Editing a minibinder against a ferritin/DPS domain protein

The target was a ferritin/DPS protein domain-containing protein from a viral metagenome, with this sequence: MNKNSKKYVNHKGKTRKNRGIPQKFEQQIVLKFIIMLNTVKLYHWKTHSYATHKATDKLYDDLNDHIDKFVETLLGKSGDRVNLTGVKSIPLKDYTSVEQLKREVNDFKGYLVSLNNNPALKSMSNSDLYNIRDEILGDINQFLYLLTFNK

The starting design was a minibinder of 86 residues: QSHIRFSDLSERERELLRLLGPFVLEAVREEAAESGSSGLSSAAVEALVEDVLSRARDYLPPNPSLRRILLEQVEEAEREWRRRRQ

In silico complex, binder last:
């Protein structure tokens, strides 16, 4: 009968602290980013408002650049690639009103703010990721501000 | 007296004004359509510009040139809109 400690247990059921960010966190945030980018792009095409069309164009470009920087920084720190091969589908949020889009953008903003307290990010210095997250929050806040000028 | 140009503003202030132009243009066109007027009243445009600047006062330097600068962005948005309409 195998003993627990030296033969199997050096890593039996327990992982030494992850030296990087957990794969589950990487999967979750990448999916949220992809869904948000798609949602903004879909509404950019859906809107009949010229002003909203321009504002969503700017938001998509800014998000796309900052999200790419965030993910590249994240994977550089983790030393691996995110694995999404088990994901069979993601929702398409084909909104028909700016109010639906605003709700989705506010939910995404809430998620980004919640990263301050996310346990996945507590195991190492992550000021680099928080700085990029703050850039994304700036993009979102400017977009939401512009939409206050809708009639 | 302090006259400023669009290029004297910070990049962030310039971006905000570029994005506000289309919102003002859209509001002006909606008012013109409701009134059935043949064109946009200069007074109506200036009133909307003043309203927008009042609501944006925390993000822009207090300067009388901002009225002219935002009007220029509205006209630029109108030119771009016309080019795309066809």

The site spanned two mostly helical stretches of the target. One ran from Thr47 to Lys58 and included Tyr50 and His53. The other ran from Tyr145 to the terminal Lys151 and included Leu146 and Phe149. The binder's first helix touched both stretches, its second lay against Tyr145 and Phe149, and its third met Tyr50.

Every structure and binding outcome described here was computed, not measured. Each variant was built on the best design so far, called the baseline, and compared with it.

1. Phe23Leu + Glu30Ser changed the first helix, where Phe23 rested against the target's Ala51, Ala55, Leu146, Phe149 and Asn150, and Glu30 formed a salt bridge with its Lys151. The binder with these edits was predicted to underperform the baseline, and they were dropped. It could not be placed reliably on the target, so its new contacts were unknown. Leucine may have filled the space less fully than the aromatic ring, and serine has no charge to pair with lysine, but the effects could not be separated.

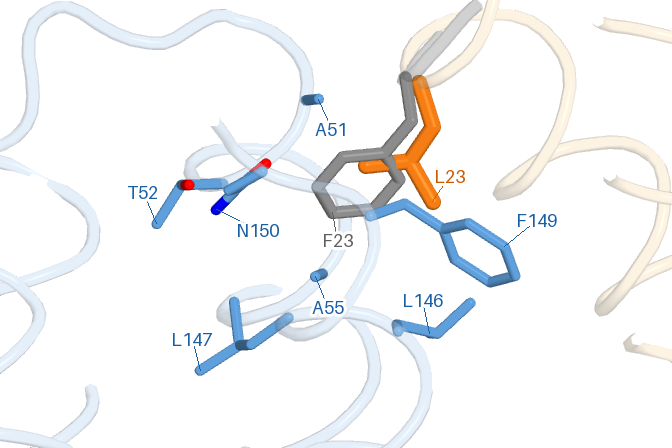
Phe23Leu is shown near target Ala51, Leu146 and Phe149, with the old side chain gray, the new one orange and the target's residues blue. Here and below, any dashes link polar atoms that lie close in one sampled model; a bond that most other predictions lack is treated as absent in the text.

2. Glu30Tyr + Ala77Trp replaced the glutamate paired with target Lys151 and a third-helix alanine that only grazed target Tyr50. According to the prediction, the pair made the binder worse at holding the target, and the baseline stood. No dependable binding arrangement emerged. Both variants lacking Glu30 had now lost ground, which was consistent with a useful salt bridge, although crowding by the tryptophan could also explain this result.

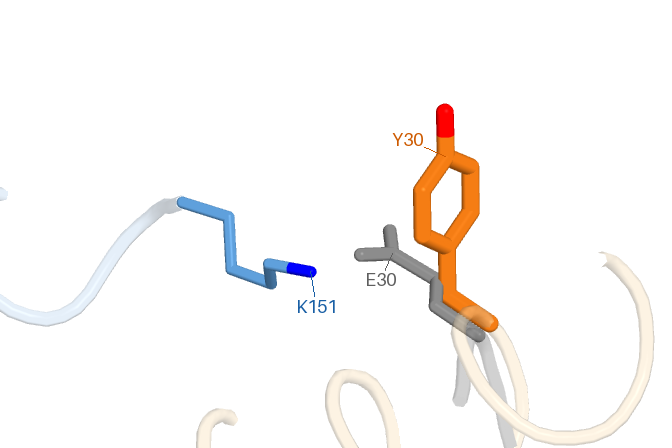
Glu30Tyr is shown beside target Lys151, with the variant laid onto the baseline's pose.

3. Arg55Glu + Glu80Asp altered the second and third helices. Arg55 had hydrogen-bonded to the backbone of target Thr148 and leaned on Phe149, while Glu80 had a hydrogen bond to target Tyr50 and a salt bridge to Lys54. The prediction flagged this variant as probably looser than the baseline, and it was set aside. Its position on the target was uncertain. Reversing the charge at 55 removed a side-chain hydrogen-bond donor, and shortening the acid at 80 reduced its reach; either might have mattered.

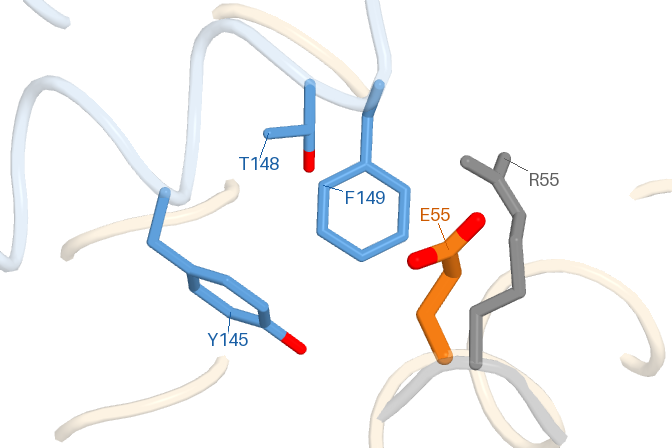
Arg55Glu is overlaid on the baseline's pose near target Tyr145, Thr148 and Phe149.

4. Ala27Arg + Leu48Tyr changed a first-helix alanine that brushed target Lys151 and a second-helix leucine with no lasting target contact. The binder with these edits was predicted to outbind the baseline, and both were carried forward. Arg27 only skimmed target Phe149, Tyr48 made no consistent contact, and the binder's Glu26 lost its hydrogen bond to the backbone of target Tyr50. These contacts did not explain the gain.

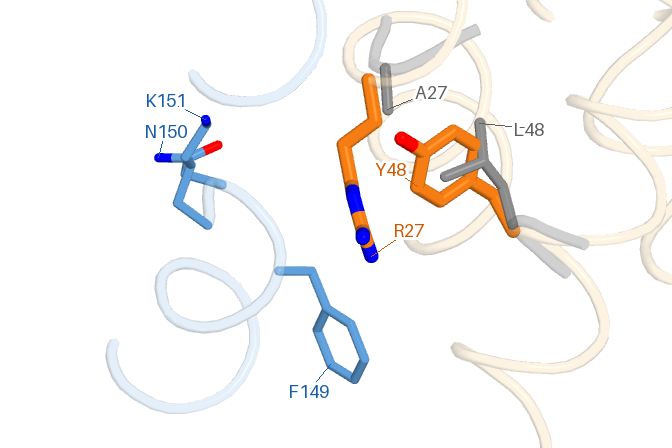
Ala27Arg + Leu48Tyr is shown with target Phe149, Asn150 and Lys151.

5. Glu15Asn + Leu16Ala shortened neighbours in the first helix. Glu15 had lain against target Lys58, and Leu16 had lightly touched target Gln142, Tyr145 and Leu146. In the prediction, these edits made the binder far worse at holding the target, and neither was kept. No trustworthy complex was obtained. Losing a negative charge beside lysine may have hurt, as may losing a leucine that could have supported the binder's own fold.

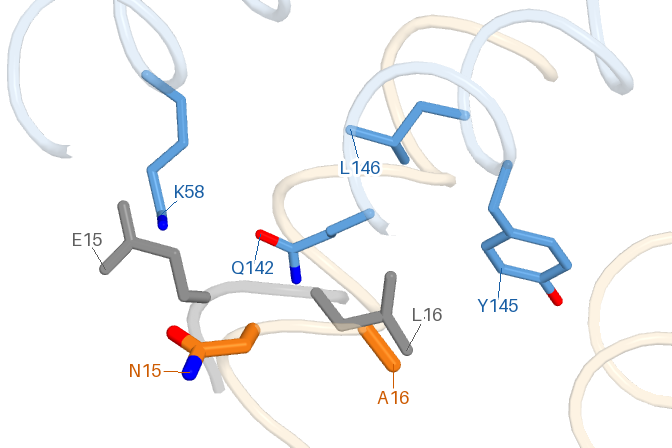
Glu15Asn + Leu16Ala is overlaid on the baseline's pose near target Lys58, Gln142, Tyr145 and Leu146.

6. Phe23Trp + Arg84Ala enlarged the ring nestled among target Ala51, Leu146, Leu147, Phe149 and Asn150, and trimmed a third-helix arginine that lay on target Tyr50. The calculation flagged the pair as probably much looser than the baseline, which stayed in place. The variant had no reliable placement. Tryptophan may have been too bulky for the space at 23, while alanine at 84 would offer little surface to the tyrosine.

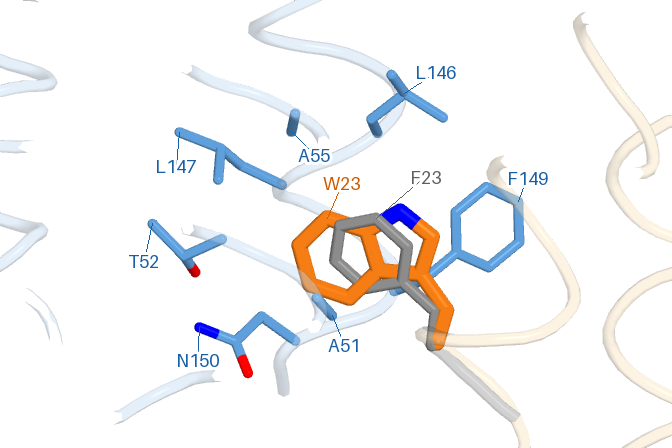
Phe23Trp is shown among target Ala51, Ala55, Leu146, Leu147, Phe149 and Asn150.

7. Leu19Gln + Phe23Tyr made the first helix more polar. Leu19 had contacted target Lys54, Lys58 and Leu146, and Phe23 sat between the target's two stretches as before. The binder with these edits was predicted to fall far short of the baseline and was discarded. Its contacts could not be established. Polar groups are costly to bury without hydrogen-bond partners, so either edit may have been a poor match for this largely nonpolar patch.

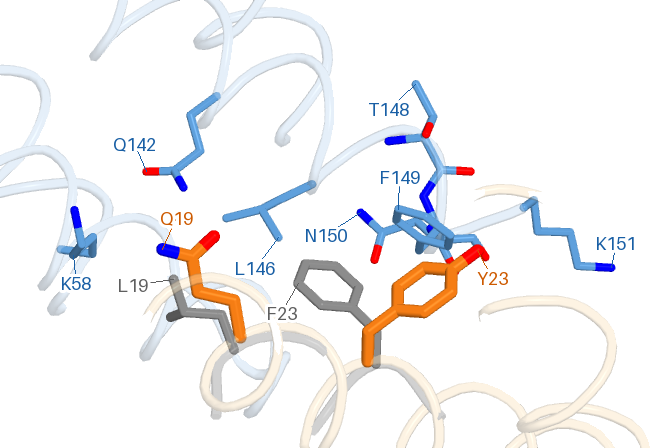
Leu19Gln + Phe23Tyr is overlaid on the baseline's pose near target Lys58, Leu146, Phe149 and Asn150.

8. Glu26Trp replaced a first-helix glutamate that touched target Ser49 and hydrogen-bonded to it. According to the prediction, this edit made the binder far worse at holding the target, so it was dropped. The model settled on no convincing arrangement. Because the edit came alone, the loss belonged to position 26, where a large ring probably did not fit.

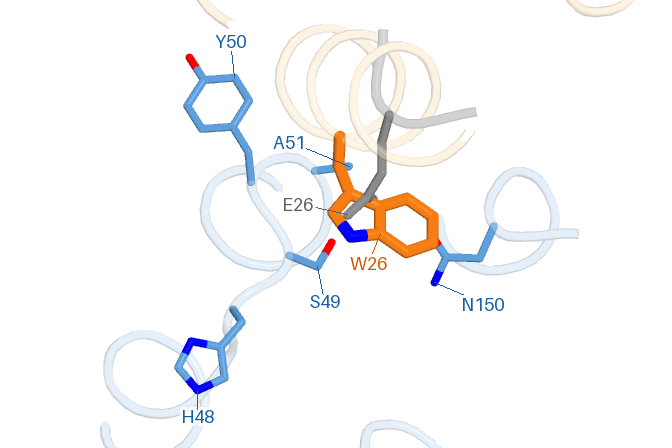
Glu26Trp is overlaid on the baseline's pose near target Ser49, Tyr50, Ala51 and Asn150.

9. Glu26Ala + Arg55Phe removed the same glutamate from beside target Ser49, along with an arginine that now had a backbone hydrogen bond with target Tyr145 and rested on Phe149. This variant was flagged by the prediction as probably much looser than the baseline and was not kept. It could not be positioned with confidence. Neither new side chain could form hydrogen bonds, which offered a possible reason without showing which edit mattered more.

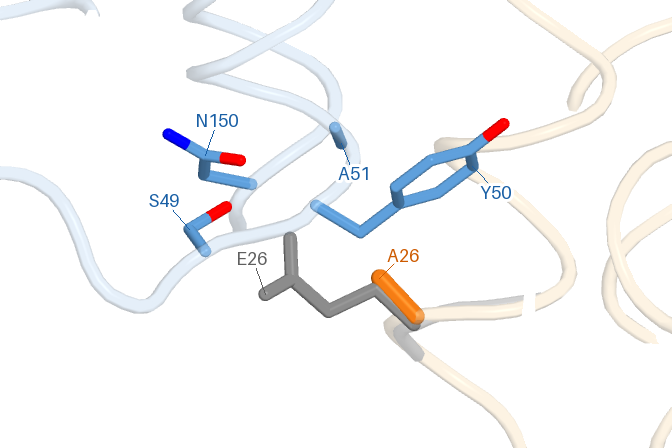
Glu26Ala is overlaid on the baseline's pose beside target Ser49, Tyr50, Ala51 and Asn150.

10. Glu26Asn exchanged the glutamate bonded to target Ser49 for a shorter, neutral amide. The binder with this edit was computed to outbind the baseline and took its place. Asn26 made only glancing contact with target Ser49, Ala51 and Asn150, and the hydrogen bond was gone. A compact polar group may have been easier to accommodate than a charged one partly shielded from water. A hydrogen bond in a model therefore need not mark the most favorable residue.

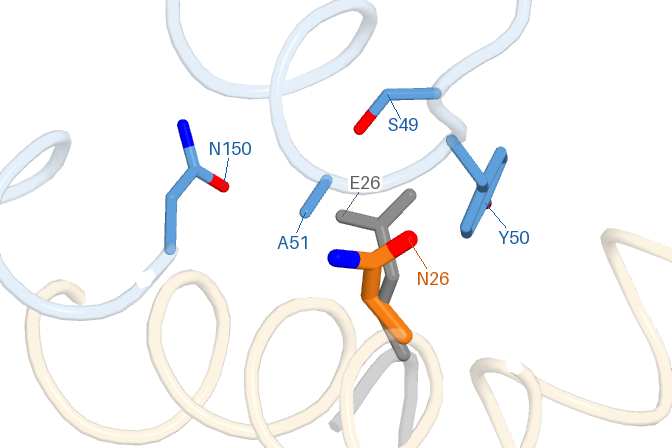
Glu26Asn is shown with target Ser49, Tyr50, Ala51 and Asn150.

11. Glu80Asp + Arg84Trp changed the third helix, where both old residues now lay against target Tyr50 and Arg84 also reached His53. According to the prediction, the pair made the binder far better at holding the target, and both edits entered the baseline. Asp80 stayed against Tyr50, while Trp84 spread across the target's His48, Tyr50 and His53 and hydrogen-bonded to His53. A broad indole ring plausibly suited this aromatic cluster, although the variant did not separate its contribution from that of Asp80.

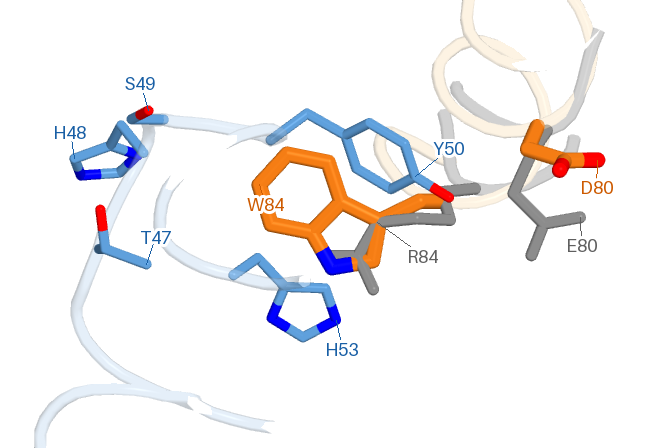
Glu80Asp + Arg84Trp is shown with target His48, Tyr50 and His53.

12. Glu13Gln + Trp81Tyr changed a first-helix residue with no persistent target contact and a third-helix tryptophan that rested on target Tyr50. The prediction flagged the variant as probably indistinguishable from the baseline, which was retained. Gln13 remained uninvolved, Tyr81 kept the contact with Tyr50, and the binder's Arg27 gained one with target Asn150. A smaller ring seemed sufficient at 81.

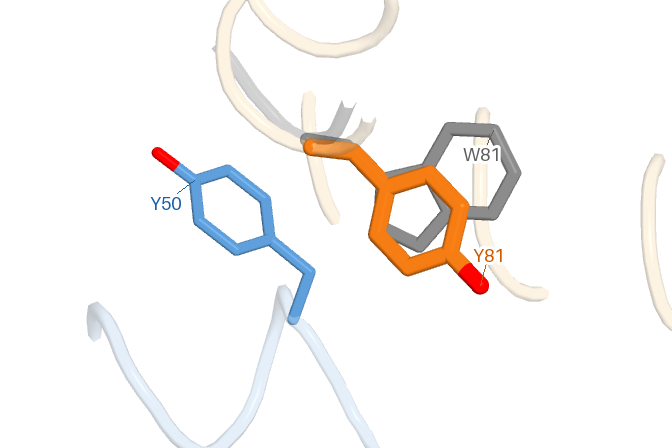
Trp81Tyr is shown beside target Tyr50.

13. Trp81Phe + Trp84Arg replaced the tryptophan at 81, against target Tyr50, and the one at 84, which covered target His48, Tyr50 and His53. The binder with these edits was predicted to underperform the baseline by a wide margin, and they were dropped. Phe81 still met Tyr50. Arg84 touched Tyr50 and hydrogen-bonded to His53, but no longer lay across the histidines, and it brought a positive charge near target Lys54. The binder's Asp80 gained a hydrogen bond to Tyr50, while its Arg55 lost one to the backbone of target Lys151. Reduced coverage and charge repulsion at 84 were plausible causes, though Phe81 could have contributed.

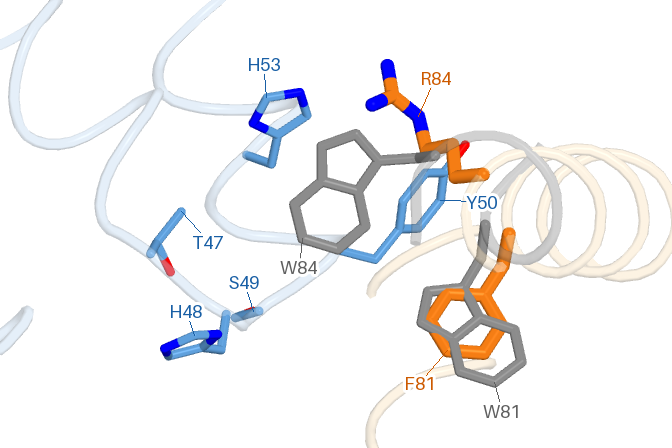
Trp81Phe + Trp84Arg is shown with target His48, Tyr50 and His53.

14. Trp81Met put a flexible nonpolar chain in place of the ring against target Tyr50. According to the prediction, the edit made the binder no better or worse at holding the target, and Trp81 stayed. Met81 lay against the same tyrosine, suggesting that hydrophobic contact was enough here, with or without a ring.

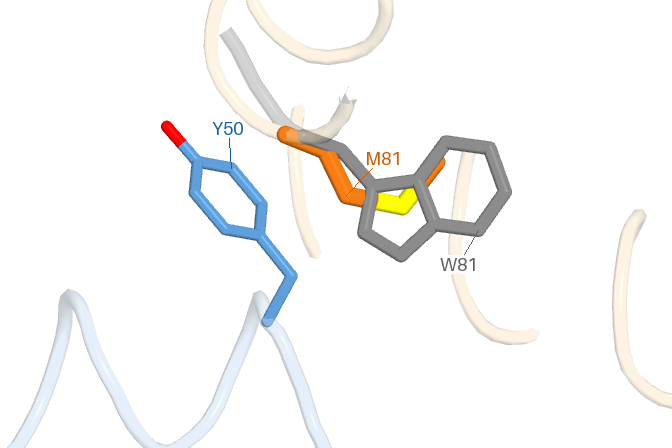
Trp81Met is shown beside target Tyr50.

15. Asn26Glu + Val52Ala restored glutamate where asparagine had skimmed target Ser49, Ala51 and Asn150, and shortened a second-helix valine that pressed on target Phe149. The calculation flagged this pair as probably much looser than the baseline, and it was set aside. Glu26 regained its hydrogen bond to Ser49, and Ala52 still reached Phe149. The binder's Leu20 also gained contact with target Leu146, and its Arg55 a backbone hydrogen bond with target Tyr145. These additions did not explain the loss. Glutamate had already compared poorly with asparagine, and alanine may have covered Phe149 less well.

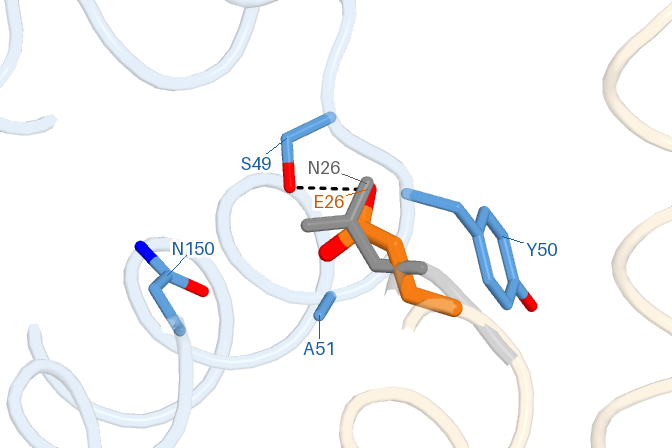
Asn26Glu is shown with target Ser49, Tyr50, Ala51 and Asn150.

16. Asn26Ala removed the amide that lightly touched target Ser49, Ala51 and Asn150. The binder with this edit was predicted to underperform the baseline, so Asn26 remained. Ala26 kept only a faint contact with Ala51. Removing charge and bulk was apparently not the whole story at this position, and asparagine's modest reach or polarity probably helped too.

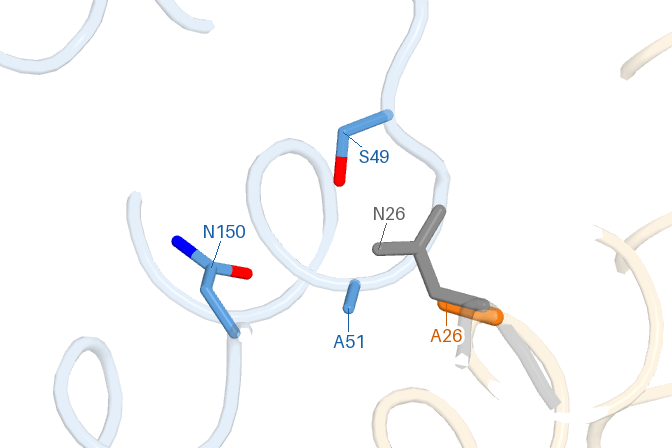
Asn26Ala is shown with target Ser49, Ala51 and Asn150.

The best design overall was variant 11, carrying Glu26Asn + Ala27Arg + Leu48Tyr + Glu80Asp + Arg84Trp. Its interface was modelled with confidence, and it was predicted to bind far better than the starting design.

Its sequence was: QSHIRFSDLSERERELLRLLGPFVLNRVREEAAESGSSGLSSAAVEAYVEDVLSRARDYLPPNPSLRRILLEQVEEAERDWRRWRQ

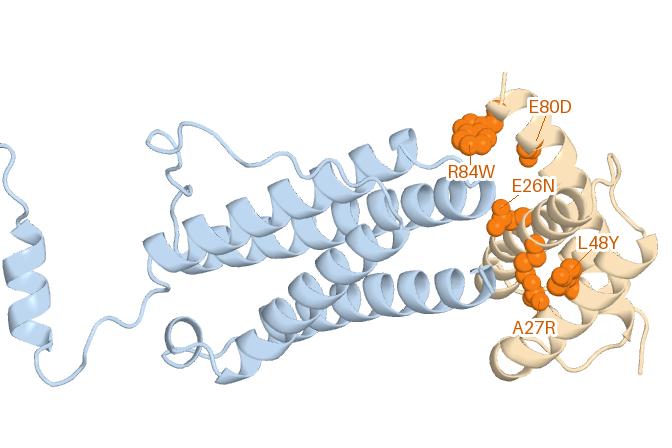
The final complex is shown with the target pale blue, the binder pale orange and the side chains that differ from the start as orange spheres.

The predictions favored a binder with a nonpolar centre, in which Phe23 bridged the target's two stretches, flanked by Leu19, Leu20 and Pro22. On the second helix, Val52 and Tyr59 covered target Phe149 and Tyr145. Around this centre, the binder's Glu15 paired with target Lys58, and its Arg55 hydrogen-bonded to the backbone at the target's end. Every variant that changed binder position 15, 16, 19, 23, 30, 52 or 55 lost predicted binding, though each carried two edits, so the case for keeping any one residue was only suggestive. Arg27 and Tyr48 were favored as a pair, for unclear reasons.

Near target Tyr50, the predictions favored tryptophan at binder position 84, together with Asp80, and a sizeable hydrophobic side chain at 81, where tryptophan, tyrosine and methionine served about equally. At 26 they favored the compact, neutral asparagine over glutamate, alanine and especially tryptophan. More tentatively, they argued against resizing Phe23, adding polar groups to the centre, or placing a positive charge at 84 near target Lys54.